# Nanobody swaps against a bacterial VOC family protein

The starting design is a 122-residue nanobody that meets its target, a bacterial VOC family protein, mainly through CDR3. All structures and outcomes here are computed predictions, untested by experiment.

Target sequence: MEFFSTVHFISGHHLDVIIEADNLEAAVQWWQEQLSQEKPVLAWRGFSPKRPVVINTENVAYVDSIERARPETELRHPTPFGTP

Starting nanobody: QVQLVESGGGSVQAGGSLRLSCAASGSISSIKRMGWYRQAPGKQRELVAAITSSGKTYYADFVKGRFTISRDNAKNTVYLQMNSLKPEDTAVYYCKAVQINNDPTLRLYRYWGQGTQVTVSS

Modelled complex:
Amino acid sequence: MEFFSTVHFISGHHLDVIIEADNLEAAVQWWQEQLSQEKPVLAWRGFSPKRPVVINTENVAYVDSIERARPETELRHPTPFGTP
Amino acid sequence: QVQLVESGGGSVQAGGSLRLSCAASGSISSIKRMGWYRQAPGKQRELVAAITSSGKTYYADFVKGRFTISRDNAKNTVYLQMNSLKPEDTAVYYCKAVQINNDPTLRLYRYWGQGTQVTVSS
């Protein structure tokens, strides 16, 4: 499943990203694990097309708005590689 | 709030050893990572070593097996064992802690110690 997340930076800027997880608890735990490491986090922006983004955790203040992408995202017009 | 107190700095000859300690106190639940950074005069602060609450460790490339980070959970203290010290290791060493609260947002709090001077003479 895909989950929306809002990454808030120390600068005051924010970035809305997408991550994959099995459920809400797994999505929260995934963020805790990623933010606990001394490595950049790879996440995604957009759906058509998905664009990778790399997040430097040293610049992160908080992550909120972790929520399941609704089933309606599965009913959205498919990517250029799918059929309508 | 979290307070960090470093100790163990000092002067040694090249090839010598020092052991740094960083004791954490205050609201220490949910600390997810602790580590050591250093800053030499005129340089940017750089990671030396870090350890997560699960025990995973990270080292900067310049460490090259000379330093070892460890943690005593009972004392909420991390240690940096520094062996085979070189003059280029001369810096102020800072302890850092990263706390992640989940309520209801994943908020990161970053705490720094005051620093401890390490001086390595040739």
């Amino acid at each position: 499943m895909e989950f929306f997340s809002t990454v808030h930076f120390i600068s005051g800027h924010h970035l809305d990203v997408i991550i994959e997880a099995d459920n809400l608890e797994a999505a929260v735990q995934w963020w805790q694990e990623q933010l606990s490491q001394e490595k950049p986090v790879l996440a995604w922006r957009g759906f058509s097309p998905k664009r990778p983004v790399v997040i430097n955790t040293e610049n992160v203040a908080y992550v909120d708005s972790i929520e399941r992408a609704r089933p309606e995202t599965e009913l959205r017009h498919p990517t250029p590689f799918g059929t309508p | 709030q979290v307070q960090l107190v470093e100790s163990g700095g000092g002067s040694v000859q090249a090839g010598g050893s020092l052991r740094l300690s960083c004791a954490a106190s205050g609201s220490i639940s949910s600390i997810k990572r602790m580590g050591w950074y250093r800053q030499a005069p005129g340089k940017q602060r750089e990671l030396v070593a870090a350890i997560t609450s699960s025990g995973k460790t990270y080292y900067a490339d310049f460490v090259k097996g000379r330093f070892t980070i460890s943690r005593d959970n009972a004392k909420n203290t991390v240690y940096l064992q520094m062996n085979s010290l070189k003059p280029e290791d001369t810096a102020v060493y800072y302890c850092k802690a990263v706390q992640i609260n989940n309520d209801p947002t994943l908020r990161l709090y970053r705490y720094w110690g005051q620093g401890t001077q390490v001086t390595v003479s040739s």

Numbering is sequential along each chain, without an antibody scheme. CDR3 lies along a target strand, A61 to D64, forming backbone hydrogen bonds while its side chains reach the helical residues V28, W31, Q32 and L35. CDR1, CDR2 and the framework meet the target around E38 and K39. Each design is compared with the parent sequence, the best found up to that point.

## 1. L108W

Binder L108, in CDR3, touches target L35 and shares a backbone hydrogen bond with target A61. L108W gives a worse predicted binder and is dropped. The complex cannot be placed reliably, perhaps because tryptophan is too bulky here.

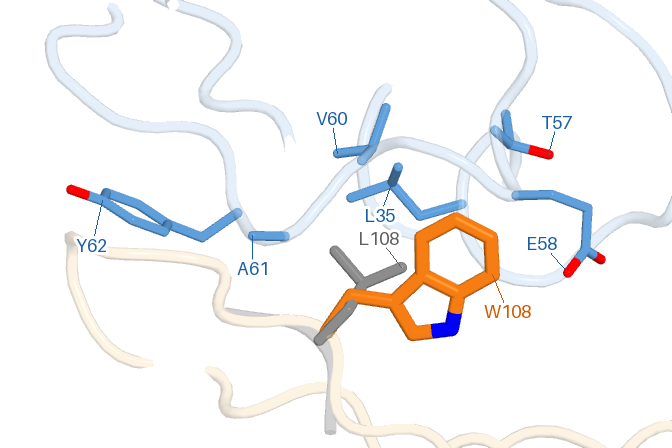
L108W near target L35 and A61, with the old side chain gray, the new one orange and target residues blue. The close-ups each come from a single predicted structure, whose polar contacts are dashed; a bond that most other predictions lack is treated as absent in the text.

## 2. L108V

The same leucine, beside target L35 and A61, becomes valine. With L108V in place, the binder is predicted to outbind the parent sequence by far, and the swap is carried forward. Valine keeps both interactions and adds side-chain contact with A61, although binder R33 and Y37 lose polar bonds to target E38. A compact, strand-favoring residue probably fits better against the target strand.

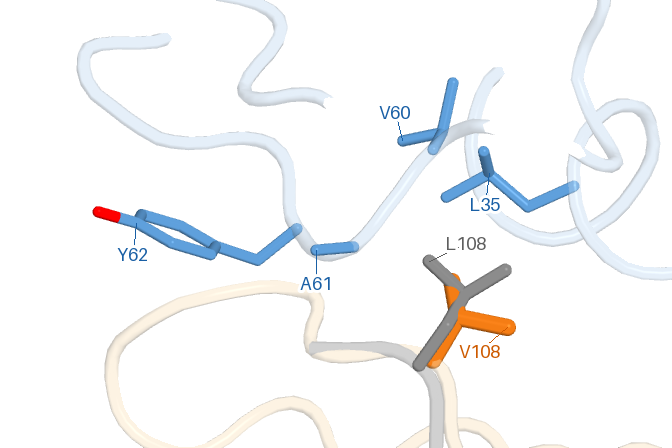
L108V with target L35, V60, A61 and Y62.

## 3. R110F

Binder R110, in CDR3, forms a salt bridge with target E38, touches target E58 and hydrogen bonds to the backbone of target T57 and V60. Bearing R110F, the binder is expected to bind much less strongly and is set aside. No dependable binding mode emerges, plausibly because phenylalanine offers neither charge nor side-chain hydrogen bond donors.

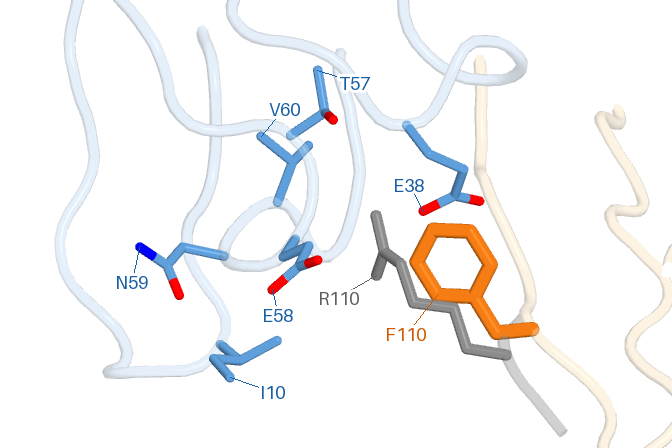
R110F with target E38, T57, E58 and V60.

## 4. L106R

Binder L106, in CDR3, rests against target V28, W31 and Q32, with a backbone hydrogen bond to target V63. Predicted binding by the L106R variant trails far behind the parent sequence, so leucine stays. Arginine touches target V28 and I66 but loses W31, Q32 and the backbone bond. This largely nonpolar pocket probably accommodates charge poorly.

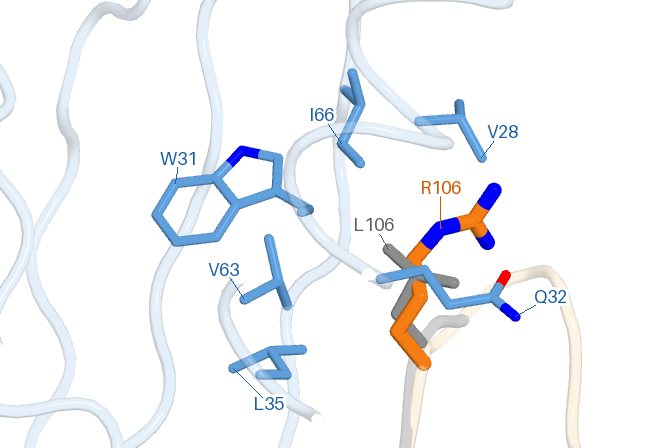
L106R with target V28, W31, Q32 and I66.

## 5. L106K

Lysine replaces the same leucine beside target V28, W31 and Q32. As long as L106K is included, the binder is predicted to underperform the parent sequence badly, and the swap is discarded. Its placement is uncertain, but burying a charge may again be the cost.

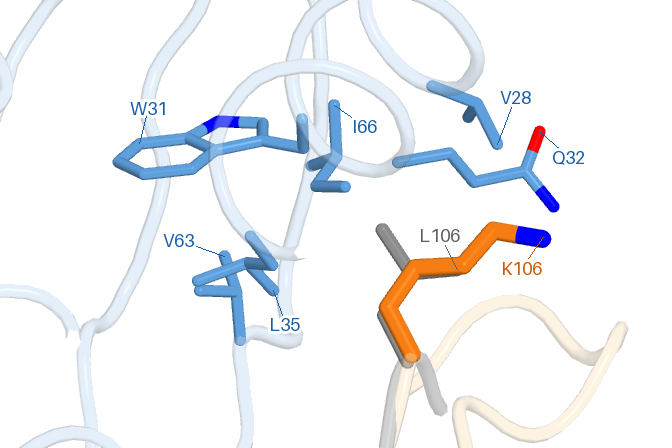
L106K with target V28, W31, Q32 and V63.

## 6. R110Q

Glutamine replaces the arginine linking target E38 with the backbone of T57 and V60. Once R110Q is introduced, the modelled binder becomes far weaker, so arginine remains. No reliable pose results. Polarity alone seems insufficient without arginine's reach and charge.

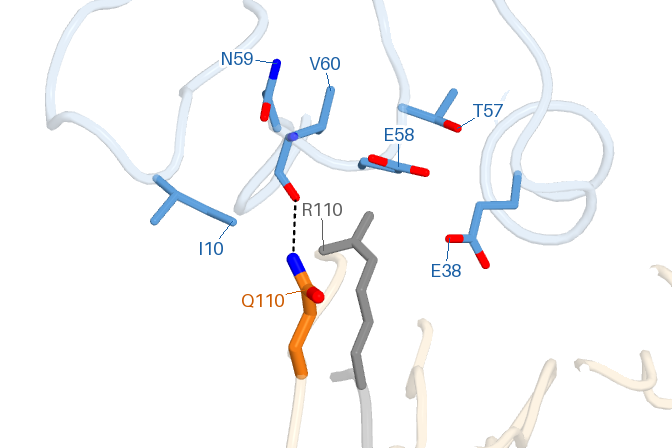
R110Q with target E38, T57 and V60.

## 7. N102Y

Binder N102, in CDR3, only grazes target V28 and Q32. N102Y gives a better predicted binder and joins the parent sequence. Tyrosine settles against V28, and binder T105 gains contact with target Y62. The ring probably covers nonpolar surface that asparagine leaves exposed.

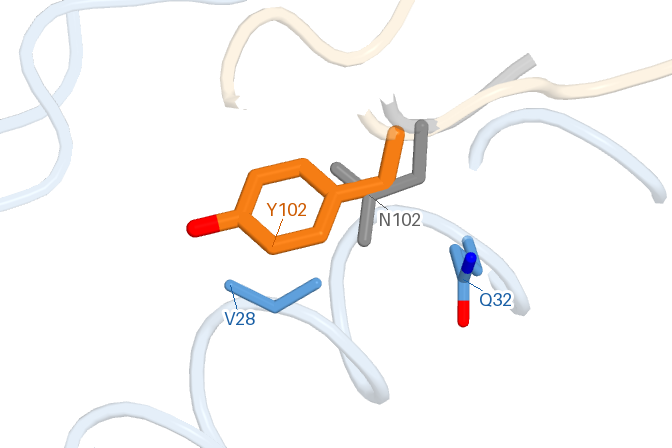
N102Y with target V28 and Q32.

## 8. T105V

Binder T105, in CDR3, lies against target Y62 and D64. With T105V in place, the binder appears roughly to match the parent sequence in predicted binding, and threonine is retained. The similarly shaped valine keeps both contacts, suggesting that the hydroxyl contributes little.

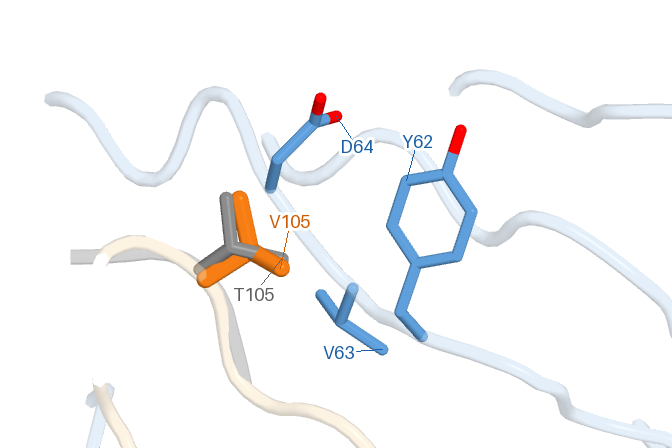
T105V with target Y62, V63 and D64.

## 9. L106Y

Binder L106 now contacts target V28, W31, Q32 and I66. Bearing L106Y, the binder is predicted to bind much less strongly, and the swap is dropped. The binding mode becomes uncertain. A large ring with a polar tip may not fit the pocket.

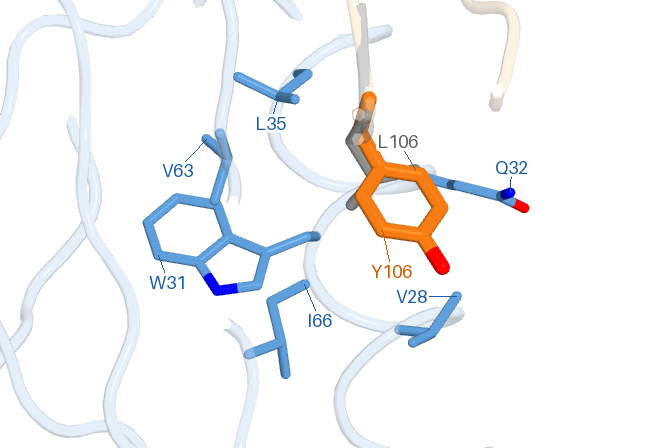
L106Y with target V28, W31, Q32 and I66.

## 10. Y58D+V98L

Binder Y58, in CDR2, just brushes target K39, while binder V98, in CDR3, touches target E38. Predicted binding by the Y58D+V98L variant surpasses that of the parent sequence, and both swaps are kept. D58 forms a salt bridge with K39, and L98 maintains contact with E38. The charge pair is a plausible contributor, but neither swap is tested alone.

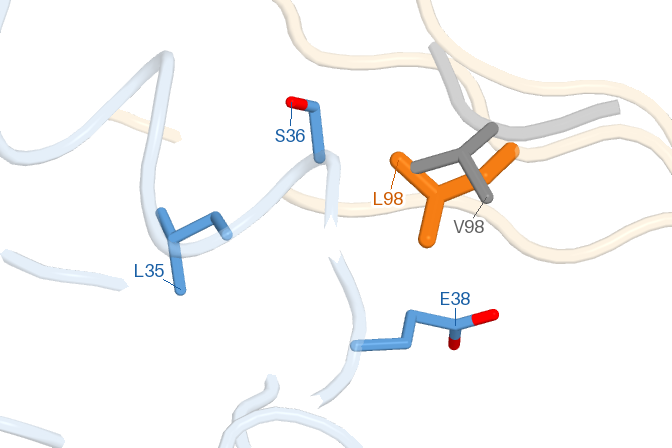
V98L with target L35, S36 and E38.

## 11. T105W+V108W

Binder T105 meets target Y62 and D64, and binder V108 meets target L35 and A61. As long as T105W+V108W is included, the binder is expected to fall far short of the parent sequence, so neither swap is kept. No trustworthy pose is found. Crowding at 108 would agree with design 1, leaving the effect of T105W unknown.

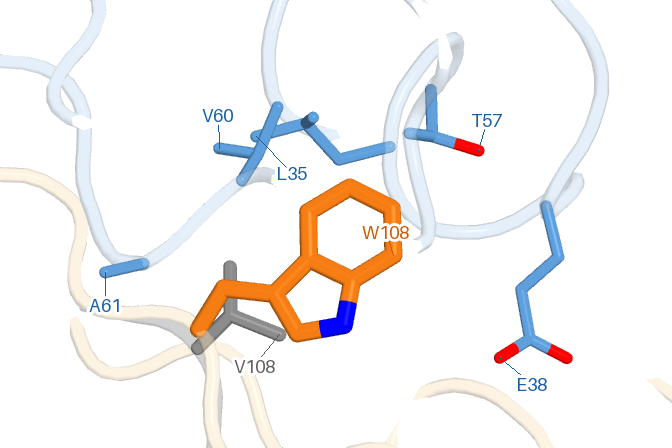
V108W with target L35, V60 and A61.

## 12. L106F

Phenylalanine replaces the leucine beside target V28, W31 and Q32. Once L106F is introduced, the binder becomes far weaker in the prediction and is set aside. The ring retains these contacts and the backbone bond, adding target L35, V63 and I66, while binder R107 loses target Y62. The contacts do not explain so large a drop, though the ring may strain the fit.

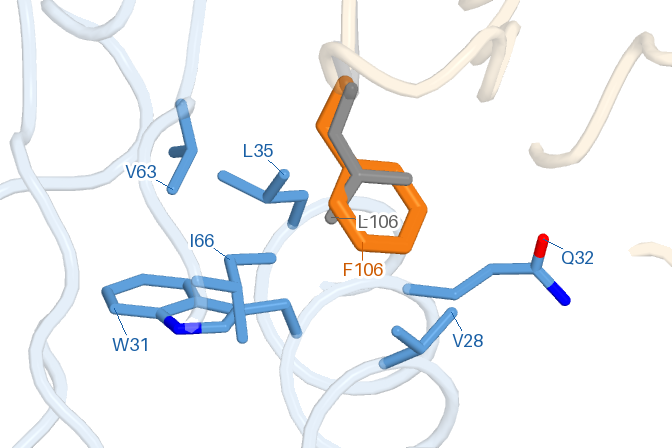
L106F with target V28, W31, Q32, L35, V63 and I66.

## 13. R33L

Binder R33, in CDR1, touches target Q37 and forms a salt bridge with target E38. R33L gives a worse predicted binder and is not kept. Leucine contacts target S36 and Q37, and binder K32 also reaches S36, but these contacts apparently cannot replace the lost charge pair.

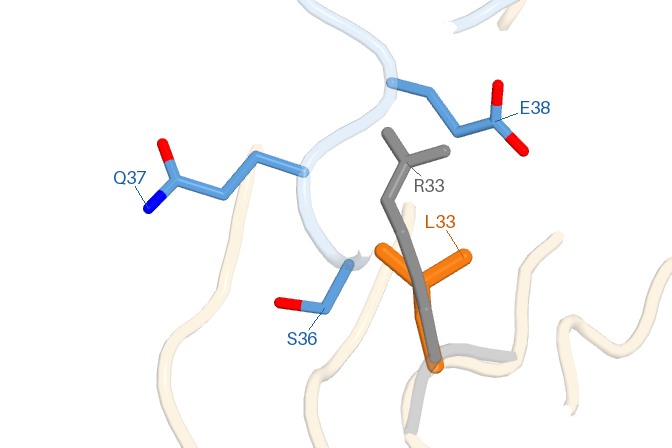
R33L with target S36, Q37 and E38.

## 14. L98H+L106V

Binder L98 touches target E38, and binder L106 occupies the pocket at target V28, W31 and Q32. With L98H+L106V in place, the binder is predicted to underperform the parent sequence by far, and both leucines stay. H98 and binder Y37 gain hydrogen bonds to E38, while binder R110 loses its salt bridge there. V106 no longer reaches V28. Either an underfilled pocket or the rearrangement around E38 could be responsible.

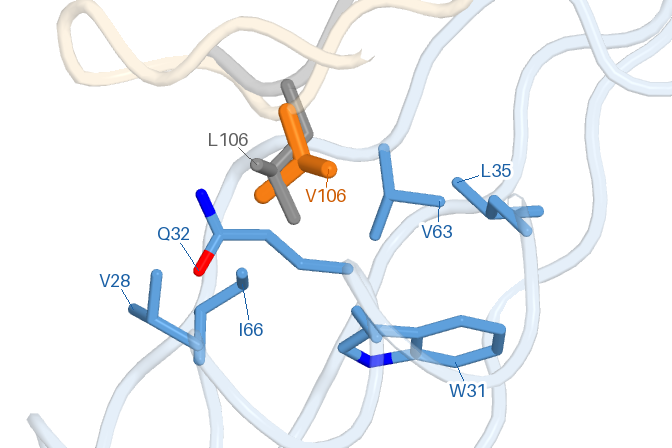
L106V with target V28, W31, Q32 and V63.

## 15. P104G

Binder P104, in CDR3, has no lasting contact with the target. Bearing P104G, the binder is predicted to bind more strongly, and the swap is carried forward. Glycine makes no lasting contact either, but binder L106 gains target L35 while binder R107 loses target Y62. A freer backbone may let the leucine seat better.

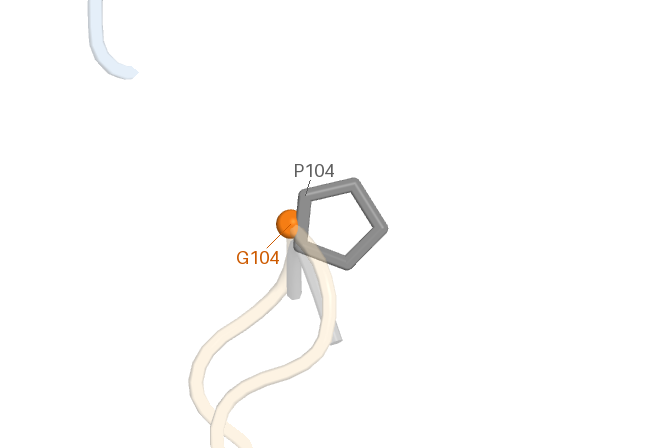
P104G, with no target residue close enough to be drawn.

## 16. Y102T

Binder Y102 leans on target V28. Predicted binding by the Y102T variant trails that of the parent sequence, so tyrosine stays. Threonine touches target Q32 instead, and binder R33 loses its salt bridge with target E38. Like asparagine, threonine is probably too small to cover V28.

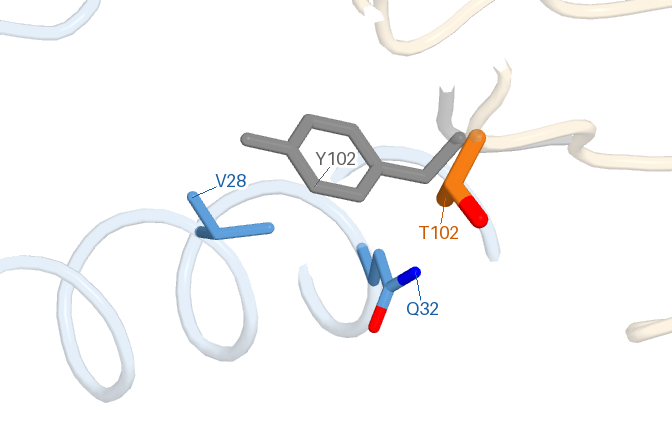
Y102T with target V28 and Q32.

## 17. L106T+R110Y

Binder L106 contacts target V28, W31, Q32 and L35, while binder R110 pairs with target E38 and bonds to the backbone of target T57, E58 and V60. As long as L106T+R110Y is included, predicted binding falls far below that of the parent sequence, and the pair is discarded. T106 keeps only its backbone bond to target V63, and Y110 only a hydrogen bond to the T57 backbone. Both losses probably matter, but their shares cannot be separated.

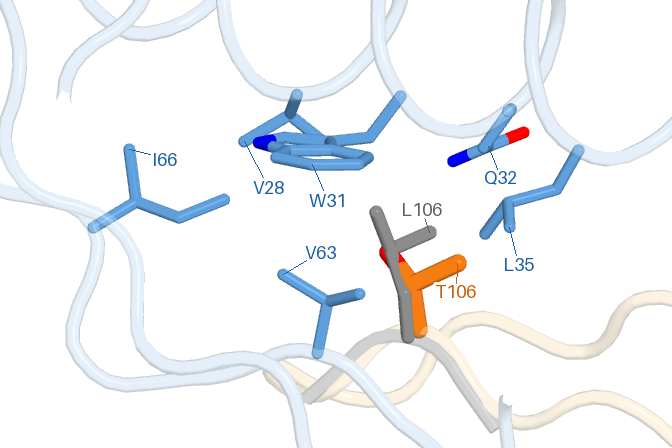
L106T with target V28, W31, Q32, L35 and V63.

## The best design and what the target favors

Design 15 is the best overall, carrying Y58D+V98L+N102Y+P104G+L108V. Its predicted binding far exceeds that of the starting design, and its interface is modelled with confidence.

Final nanobody: QVQLVESGGGSVQAGGSLRLSCAASGSISSIKRMGWYRQAPGKQRELVAAITSSGKTDYADFVKGRFTISRDNAKNTVYLQMNSLKPEDTAVYYCKALQINYDGTLRVYRYWGQGTQVTVSS

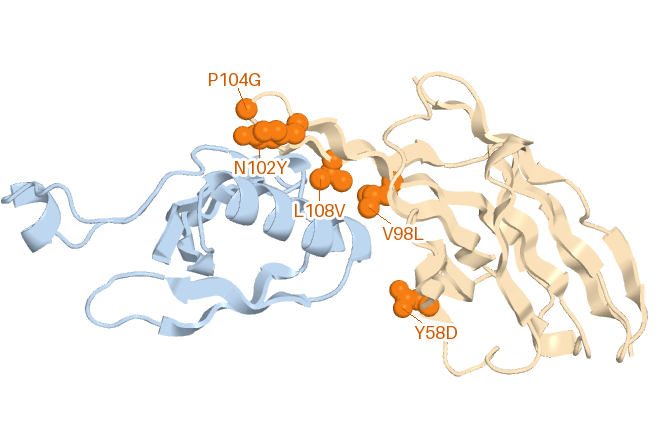
The final complex, with the target pale blue, the binder pale orange and side chains that differ from the start as orange spheres.

The predictions favor a CDR3 that pairs its backbone with target A61 and V63 and fits closely against the neighboring helix. Binder position 106 favors leucine in the pocket of target V28, W31, Q32 and L35, and position 108 favors compact valine. Tyrosine at 102 covers target V28, glycine is preferred over proline at 104, and 105 accepts threonine or valine.

Around target E38, the predictions favor arginine at binder positions 33 and 110, the latter also bonding to the target backbone at T57, E58 and V60. Binder K96, never varied, pairs with E38 too. Aspartate at binder 58, facing target K39, is favored together with leucine at 98.

The predictions disfavor positively charged or aromatic residues at 106, tryptophan at 108, small polar residues at 102, and uncharged replacements for either arginine. Smaller residues at 106 also fare poorly, though they are tested only alongside other swaps.